# Side-chain swaps in a minibinder for Endonuclease VII

The starting design is a helical minibinder of 91 residues, modelled with its first helix lying along its target, Endonuclease VII.

Target sequence: MKCCSKCKVEKPRSEFGKDKCRPDGLYPQCHECKSNAHKESYHKVAAKRLERKYGITSEQRAEMFEAQKGCCKICGKHESEQRRALAVDHCHTTGAVRGLLCDNCNRGIGYFRDNHEVLKAAIKYLGG

Starting design: SDEMASEEAHQAFHELLYFFPVIMADGPQDMDEEDMKEMRGLQKNFAKAFRNFQAALGEDVSEEELLEMLEEADMDELEELLKEFEKILNQ

The beginning of binder helix 1 meets a target loop that includes D19, C21, R22 and Y27. Farther along, it runs beside a target helix carrying H38, Y42 and V45. Acidic binder residues around the junction of helices 1 and 2 face the target's R49, R52 and K53, and the far end of helix 2 returns to target K20 and C21.

All structures and binding outcomes here are computational predictions, not measurements. Each variant is compared with the parent sequence, meaning the best design up to that point.

## 1. L57M

Q: Binder L57, in helix 2, rests against target K20 and C21. What happens when it becomes methionine?

A: The variant scores below the parent sequence, so L57 stays. The model cannot place this binder with confidence. Branched leucine may fit against the target loop better than the more flexible methionine.

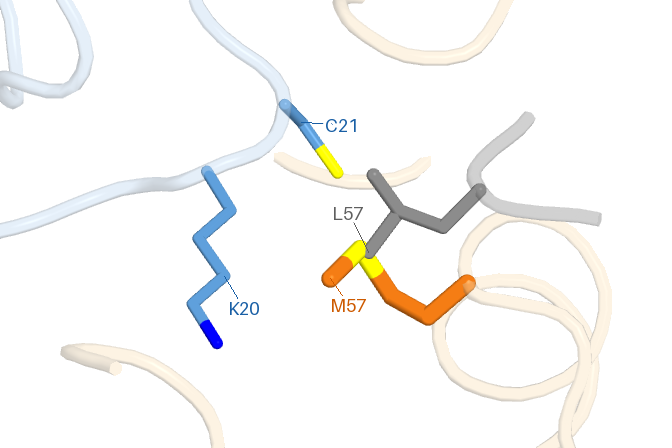
L57M beside target K20 and C21, with the old side chain in gray, the new one in orange and target residues in blue. Throughout, dashed lines are the polar contacts of just the one model drawn; the discussion ignores those that don't recur across predictions.

## 2. E7I

Q: In binder helix 1, E7 forms a salt bridge with target R22 and a hydrogen bond to target Y27. How does isoleucine fare here?

A: Predicted binding is far weaker, and E7 is retained. No reliable pose emerges, but a hydrocarbon side chain can make neither polar interaction, which probably explains the drop.

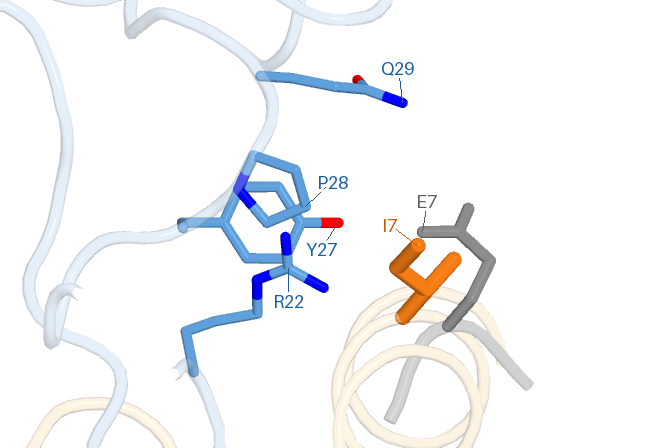
E7I with target R22, Y27, P28 and Q29.

## 3. H14Y

Q: Binder H14, midway along helix 1, touches target A37 and H38 and hydrogen-bonds to the A37 backbone. What does a swap to tyrosine do?

A: It ranks lower and is set aside. The variant's placement is uncertain, though tyrosine may simply be too long for a spot so close to the target backbone.

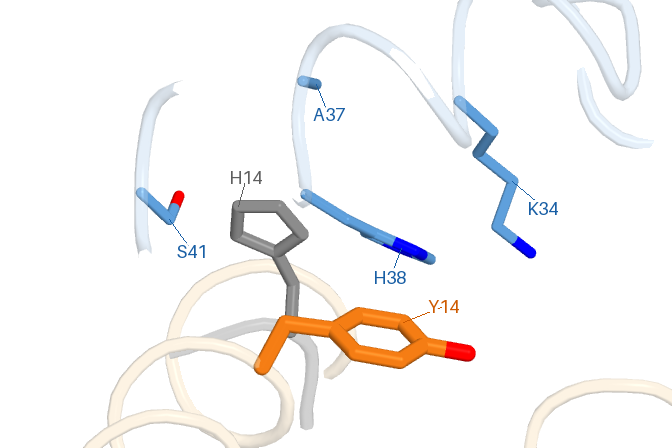
H14Y near target K34, A37, H38 and S41.

## 4. D35N

Q: Early in binder helix 2, D35 makes salt bridges with target R49 and R52. What follows from changing it to asparagine?

A: By the model, the variant is far less likely to bind, and D35 remains. There is no dependable structure to inspect. Asparagine has nearly the same shape as aspartate, so the missing negative charge is the likely cause.

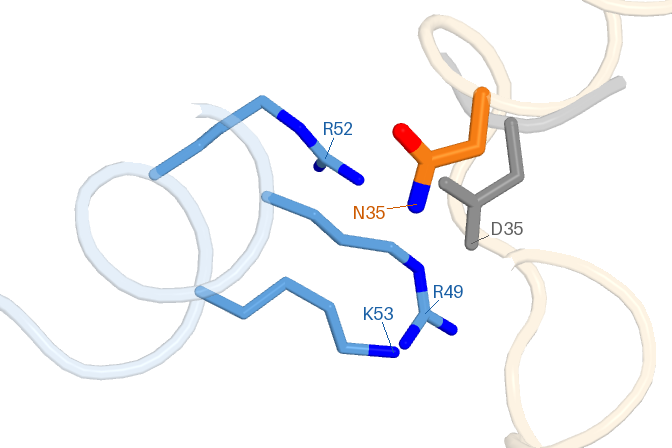
D35N laid onto the parent's pose, with target R49, R52 and K53.

## 5. D30N

Q: Binder D30, in the loop after helix 1, has a backbone hydrogen bond with target K53. How does asparagine compare?

A: The modelled interface improves, and D30N enters the parent sequence. The backbone bond persists, while binder L17 gains contact with target H38 and binder D26 settles against target R49. That bond does not appear to need a charged side chain, and removing one may ease repulsion among the binder's nearby acids.

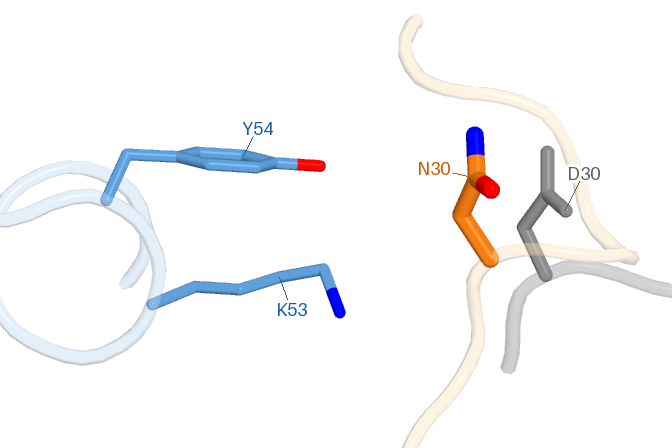
D30N beside target K53 and Y54.

## 6. F53R

Q: Binder F53, in helix 2, leans on target C21. What is the effect of arginine?

A: This variant scores above the parent sequence, and F53R is carried forward. Binder R53 still touches C21 and adds a salt bridge to target D19. Its long stem seems to replace the ring's packing while its charged tip reaches the acid.

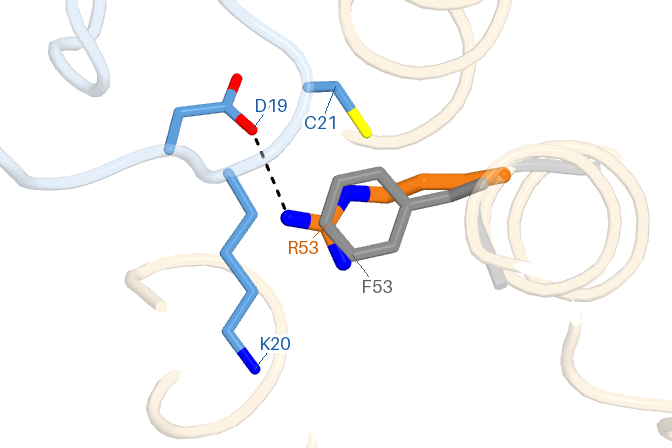
F53R with target D19, K20 and C21.

## 7. D35E

Q: Binder D35 now lies against target R49 as well as pairing with the charges of R49 and R52. What if it is lengthened to glutamate?

A: The variant ranks lower, so aspartate stays. E35 keeps those contacts and adds a salt bridge to target K53, so the contacts alone do not explain the result. The longer, more flexible chain may be costlier to hold in place.

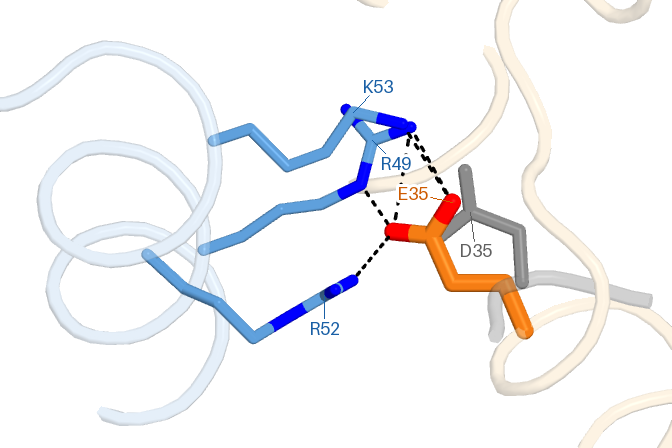
D35E among target R49, R52 and K53.

## 8. I23E

Q: Late in binder helix 1, I23 presses against target R49. How does the model respond to glutamate?

A: The modelled interface deteriorates sharply, and I23 is kept. E23 lies against target Y42 instead of pairing with R49. Salt bridges appear elsewhere, including one from binder D76 to target R84, but binder D26 and D35 lose their packing against R49, and binder M24 loses a backbone hydrogen bond to R84. A charge at this nonpolar position appears to shift the whole arrangement.

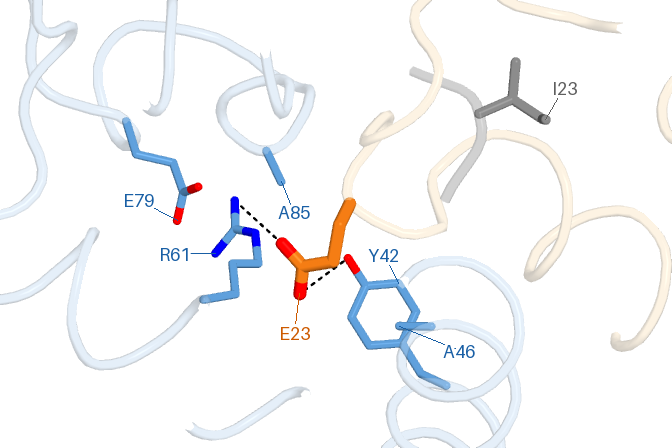
I23E with the old binder laid onto the new pose, showing target Y42, A46, R61, E79 and A85.

## 9. A25Q

Q: Binder A25, in helix 1, only grazes target Y42, R84, A85 and A87. What comes of extending it to glutamine?

A: Predicted binding is about the same, and the parent sequence stands. Q25 touches target A85 and hydrogen-bonds to its backbone, while the backbone bond between binder M24 and target R84 disappears. The gain and loss may cancel.

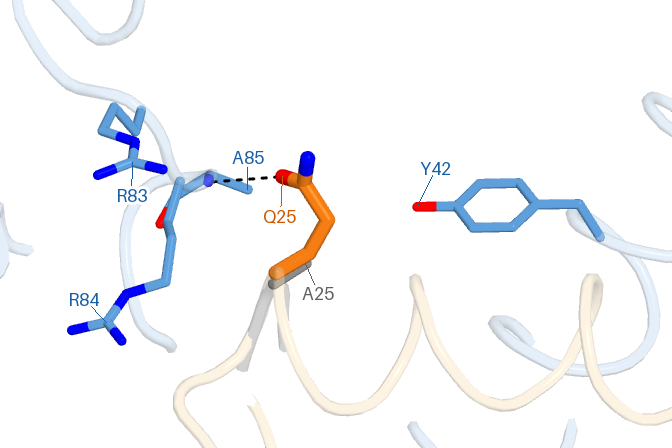
A25Q near target Y42, R83, R84 and A85.

## 10. Y18V

Q: In the parent sequence, Y18 of helix 1 contacts target H38 and S41. What happens with the much smaller valine?

A: Predicted binding is stronger, and Y18V joins the parent sequence. V18 sits against target S41 and V45, and binder H14 gains a hydrogen bond to S41. A compact nonpolar side chain probably lets the binder and target helices fit together more snugly.

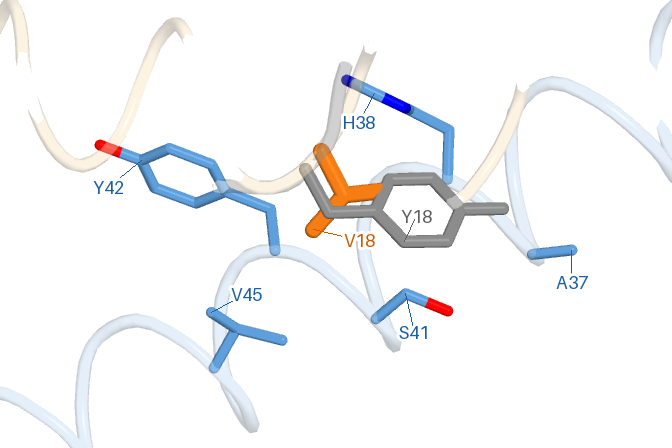
Y18V with target A37, H38, S41, Y42 and V45.

## 11. D35Q

Q: How does glutamine do in place of binder D35, the salt-bridge partner of target R49 and R52?

A: It scores below the parent sequence and is dropped. Q35 hydrogen-bonds to target K53 but has no salt bridges. Binder I23 and D26 also lose their hold on target R49, although binder V22 reaches it and binder L17 and V18 meet target H38. The new packing apparently cannot replace the charge pairing.

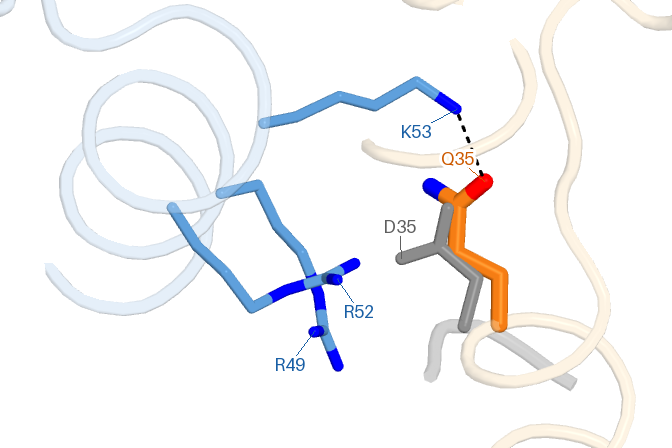
D35Q beside target R49, R52 and K53.

## 12. D2I

Q: Binder D2, at the start of helix 1, now only brushes target C21. What does isoleucine change?

A: The ranking hardly moves, and D2 stays. I2 makes fuller contact with C21, while binder Q91 loses its packing against target K20. Extra nonpolar contact at this edge seems to offer little net benefit.

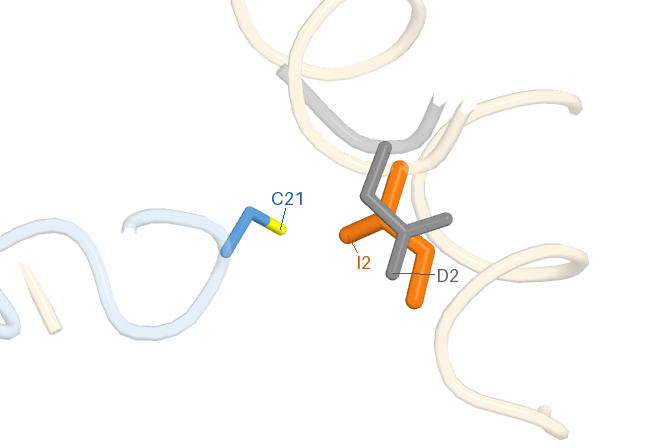
D2I next to target C21.

## 13. N90D

Q: Binder N90, in helix 4, is just within reach of target G17, K18 and K34. What if it becomes aspartate?

A: The variant scores about level with the parent sequence and is not adopted. D90 hydrogen-bonds to the backbone of target K18 but forms no salt bridge with either lysine. A bond so near the chain's end may be too exposed to add much.

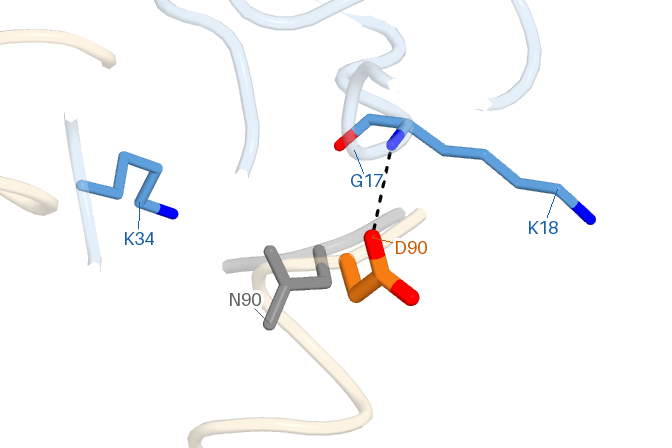
N90D with target G17, K18 and K34.

## 14. E34N

Q: Binder E34, in helix 2, lies alongside target R52. How does asparagine perform?

A: By the model, it is about as likely to bind, and E34 remains. N34 keeps the contact with R52. The glutamate has no salt bridge in the parent sequence, which may be why its charge is dispensable.

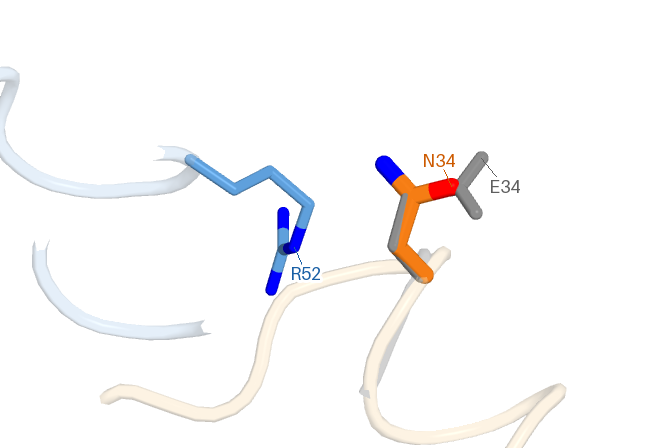
E34N beside target R52.

## 15. D35S

Q: What happens when serine replaces binder D35 opposite its charged partners, target R49 and R52?

A: Predicted binding is weaker, so the parent sequence is unchanged. S35 hydrogen-bonds to R49. Binder L17 gains contact with target H38, and binder V22 packs against R49 as binder D26 ceases to. A neutral hydroxyl is probably a poor substitute for a carboxylate between arginines.

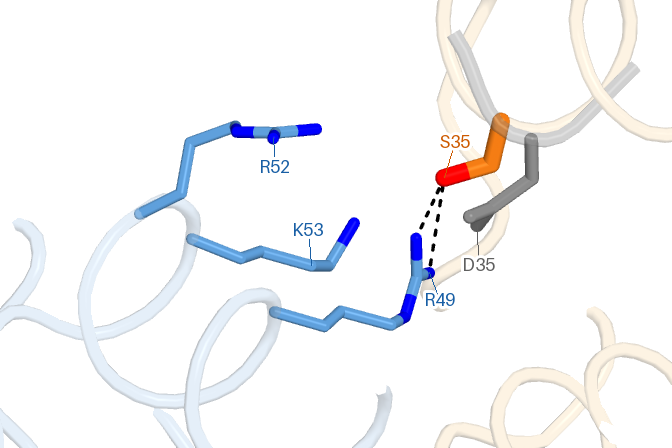
D35S facing target R49, R52 and K53.

## 16. D35Y

Q: Binder D35 bridges target R49 and R52 with a short side chain. What does tyrosine do there?

A: The modelled interface deteriorates, and D35 stays. Y35 rests on R49 and hydrogen-bonds to it. Some packing appears elsewhere, including binder P28 against target R107, but binder I23 leaves R49 and binder D32 loses its salt bridge to R52. Taken together, the swaps at this position suggest that both negative charge and short reach matter.

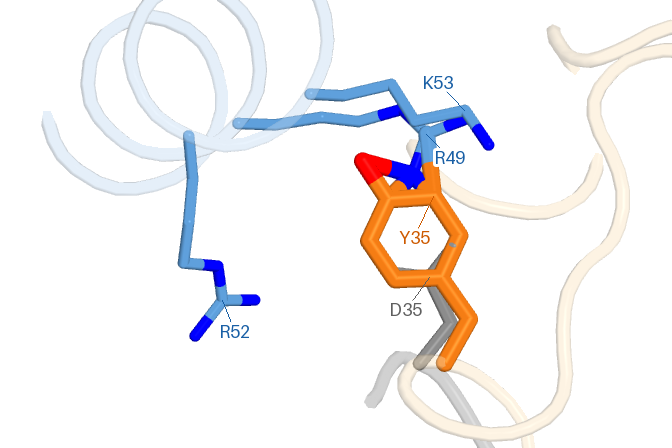
D35Y among target R49, R52 and K53.

## 17. D2Y

Q: Binder D2 makes only glancing contact with target C21. How does tyrosine compare?

A: The two rank about equally, and D2 is retained. Y2 also scarcely reaches C21, suggesting that the ring finds little surface to cover.

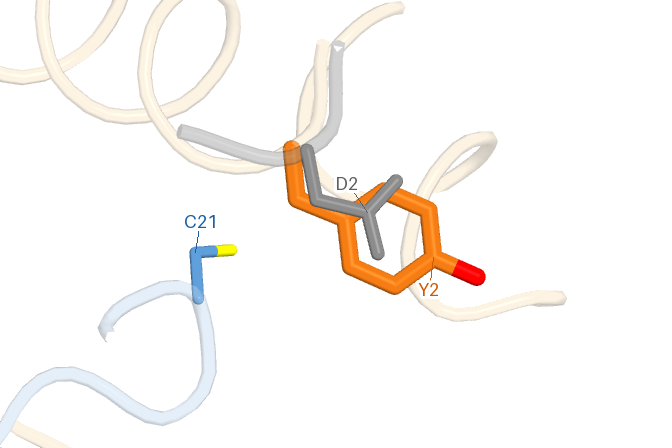
D2Y near target C21.

## 18. E3Q

Q: Binder E3, early in helix 1, touches target R22 and P23. What is the effect of glutamine?

A: Predicted binding is essentially unchanged, so E3 stays. Q3 keeps the contact with P23 and loses the one with R22. Unlike binder E7, E3 has no salt bridge to that arginine, which may explain the tolerance.

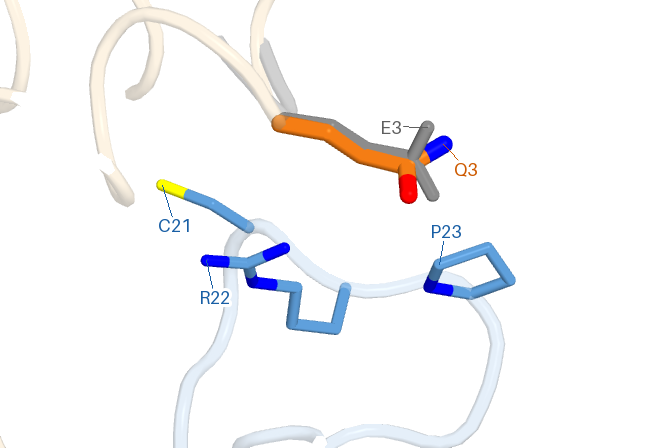
E3Q with target C21, R22 and P23.

## 19. D2W

Q: What if binder D2, on the fringe of target C21, becomes tryptophan?

A: The variant scores about the same as the parent sequence and is not carried forward. W2 only skims C21, and binder Q91 no longer rests against target K20. With such different side chains ranking alike, position 2 probably contributes little.

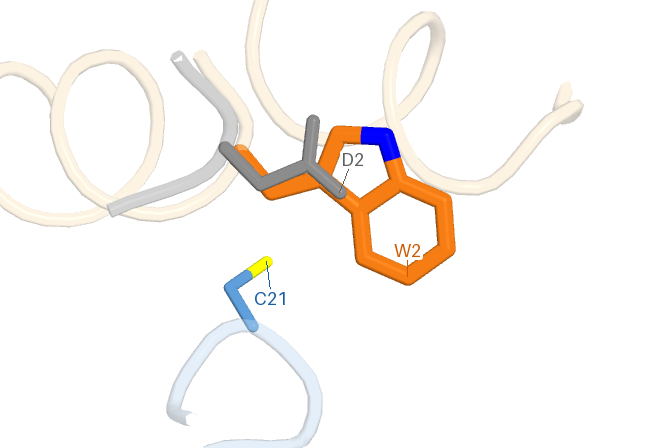
D2W beside target C21.

## The best design

The highest-ranked design combines D30N, F53R and Y18V. It ranks far above the starting design, and its interface is predicted with confidence.

Final sequence: SDEMASEEAHQAFHELLVFFPVIMADGPQNMDEEDMKEMRGLQKNFAKAFRNRQAALGEDVSEEELLEMLEEADMDELEELLKEFEKILNQ

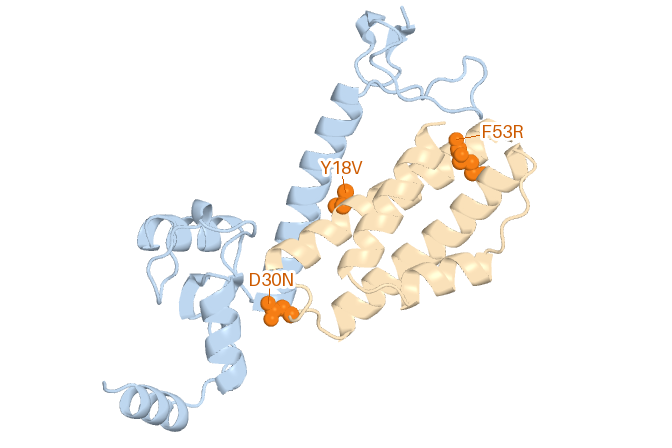
The final complex, with the target in pale blue, the binder in pale orange and side chains that differ from the start as orange spheres.

## What this target wants from a binder

At the target's basic patch of R49, R52 and K53, the predictions favor precisely placed acids. Binder D26, D32 and D35 make the salt bridges, and aspartate at 35 outranks every replacement tried, even glutamate. Nearby acids without a salt bridge matter less: neutral asparagine is preferred at binder position 30 and tolerated at 34.

Along the target helix from H38 to R49, the predictions favor compact side chains. Binder V18, P21, V22 and I23 supply nonpolar packing, while binder H14 hydrogen-bonds to target S41.

At the target loop, they favor complementary charges backed by packing: binder E7 for target R22 and Y27, binder R53 for target D19, and binder L57 against target K20 and C21.

The swaps to avoid most, by the model, are isoleucine at binder position 7, glutamate at 23 and asparagine at 35. Tyrosine at 14 or 18 and methionine at 57 are also disfavored. The swaps tried at peripheral positions 2, 3, 25 and 90 leave predicted binding much the same, even when they add a contact.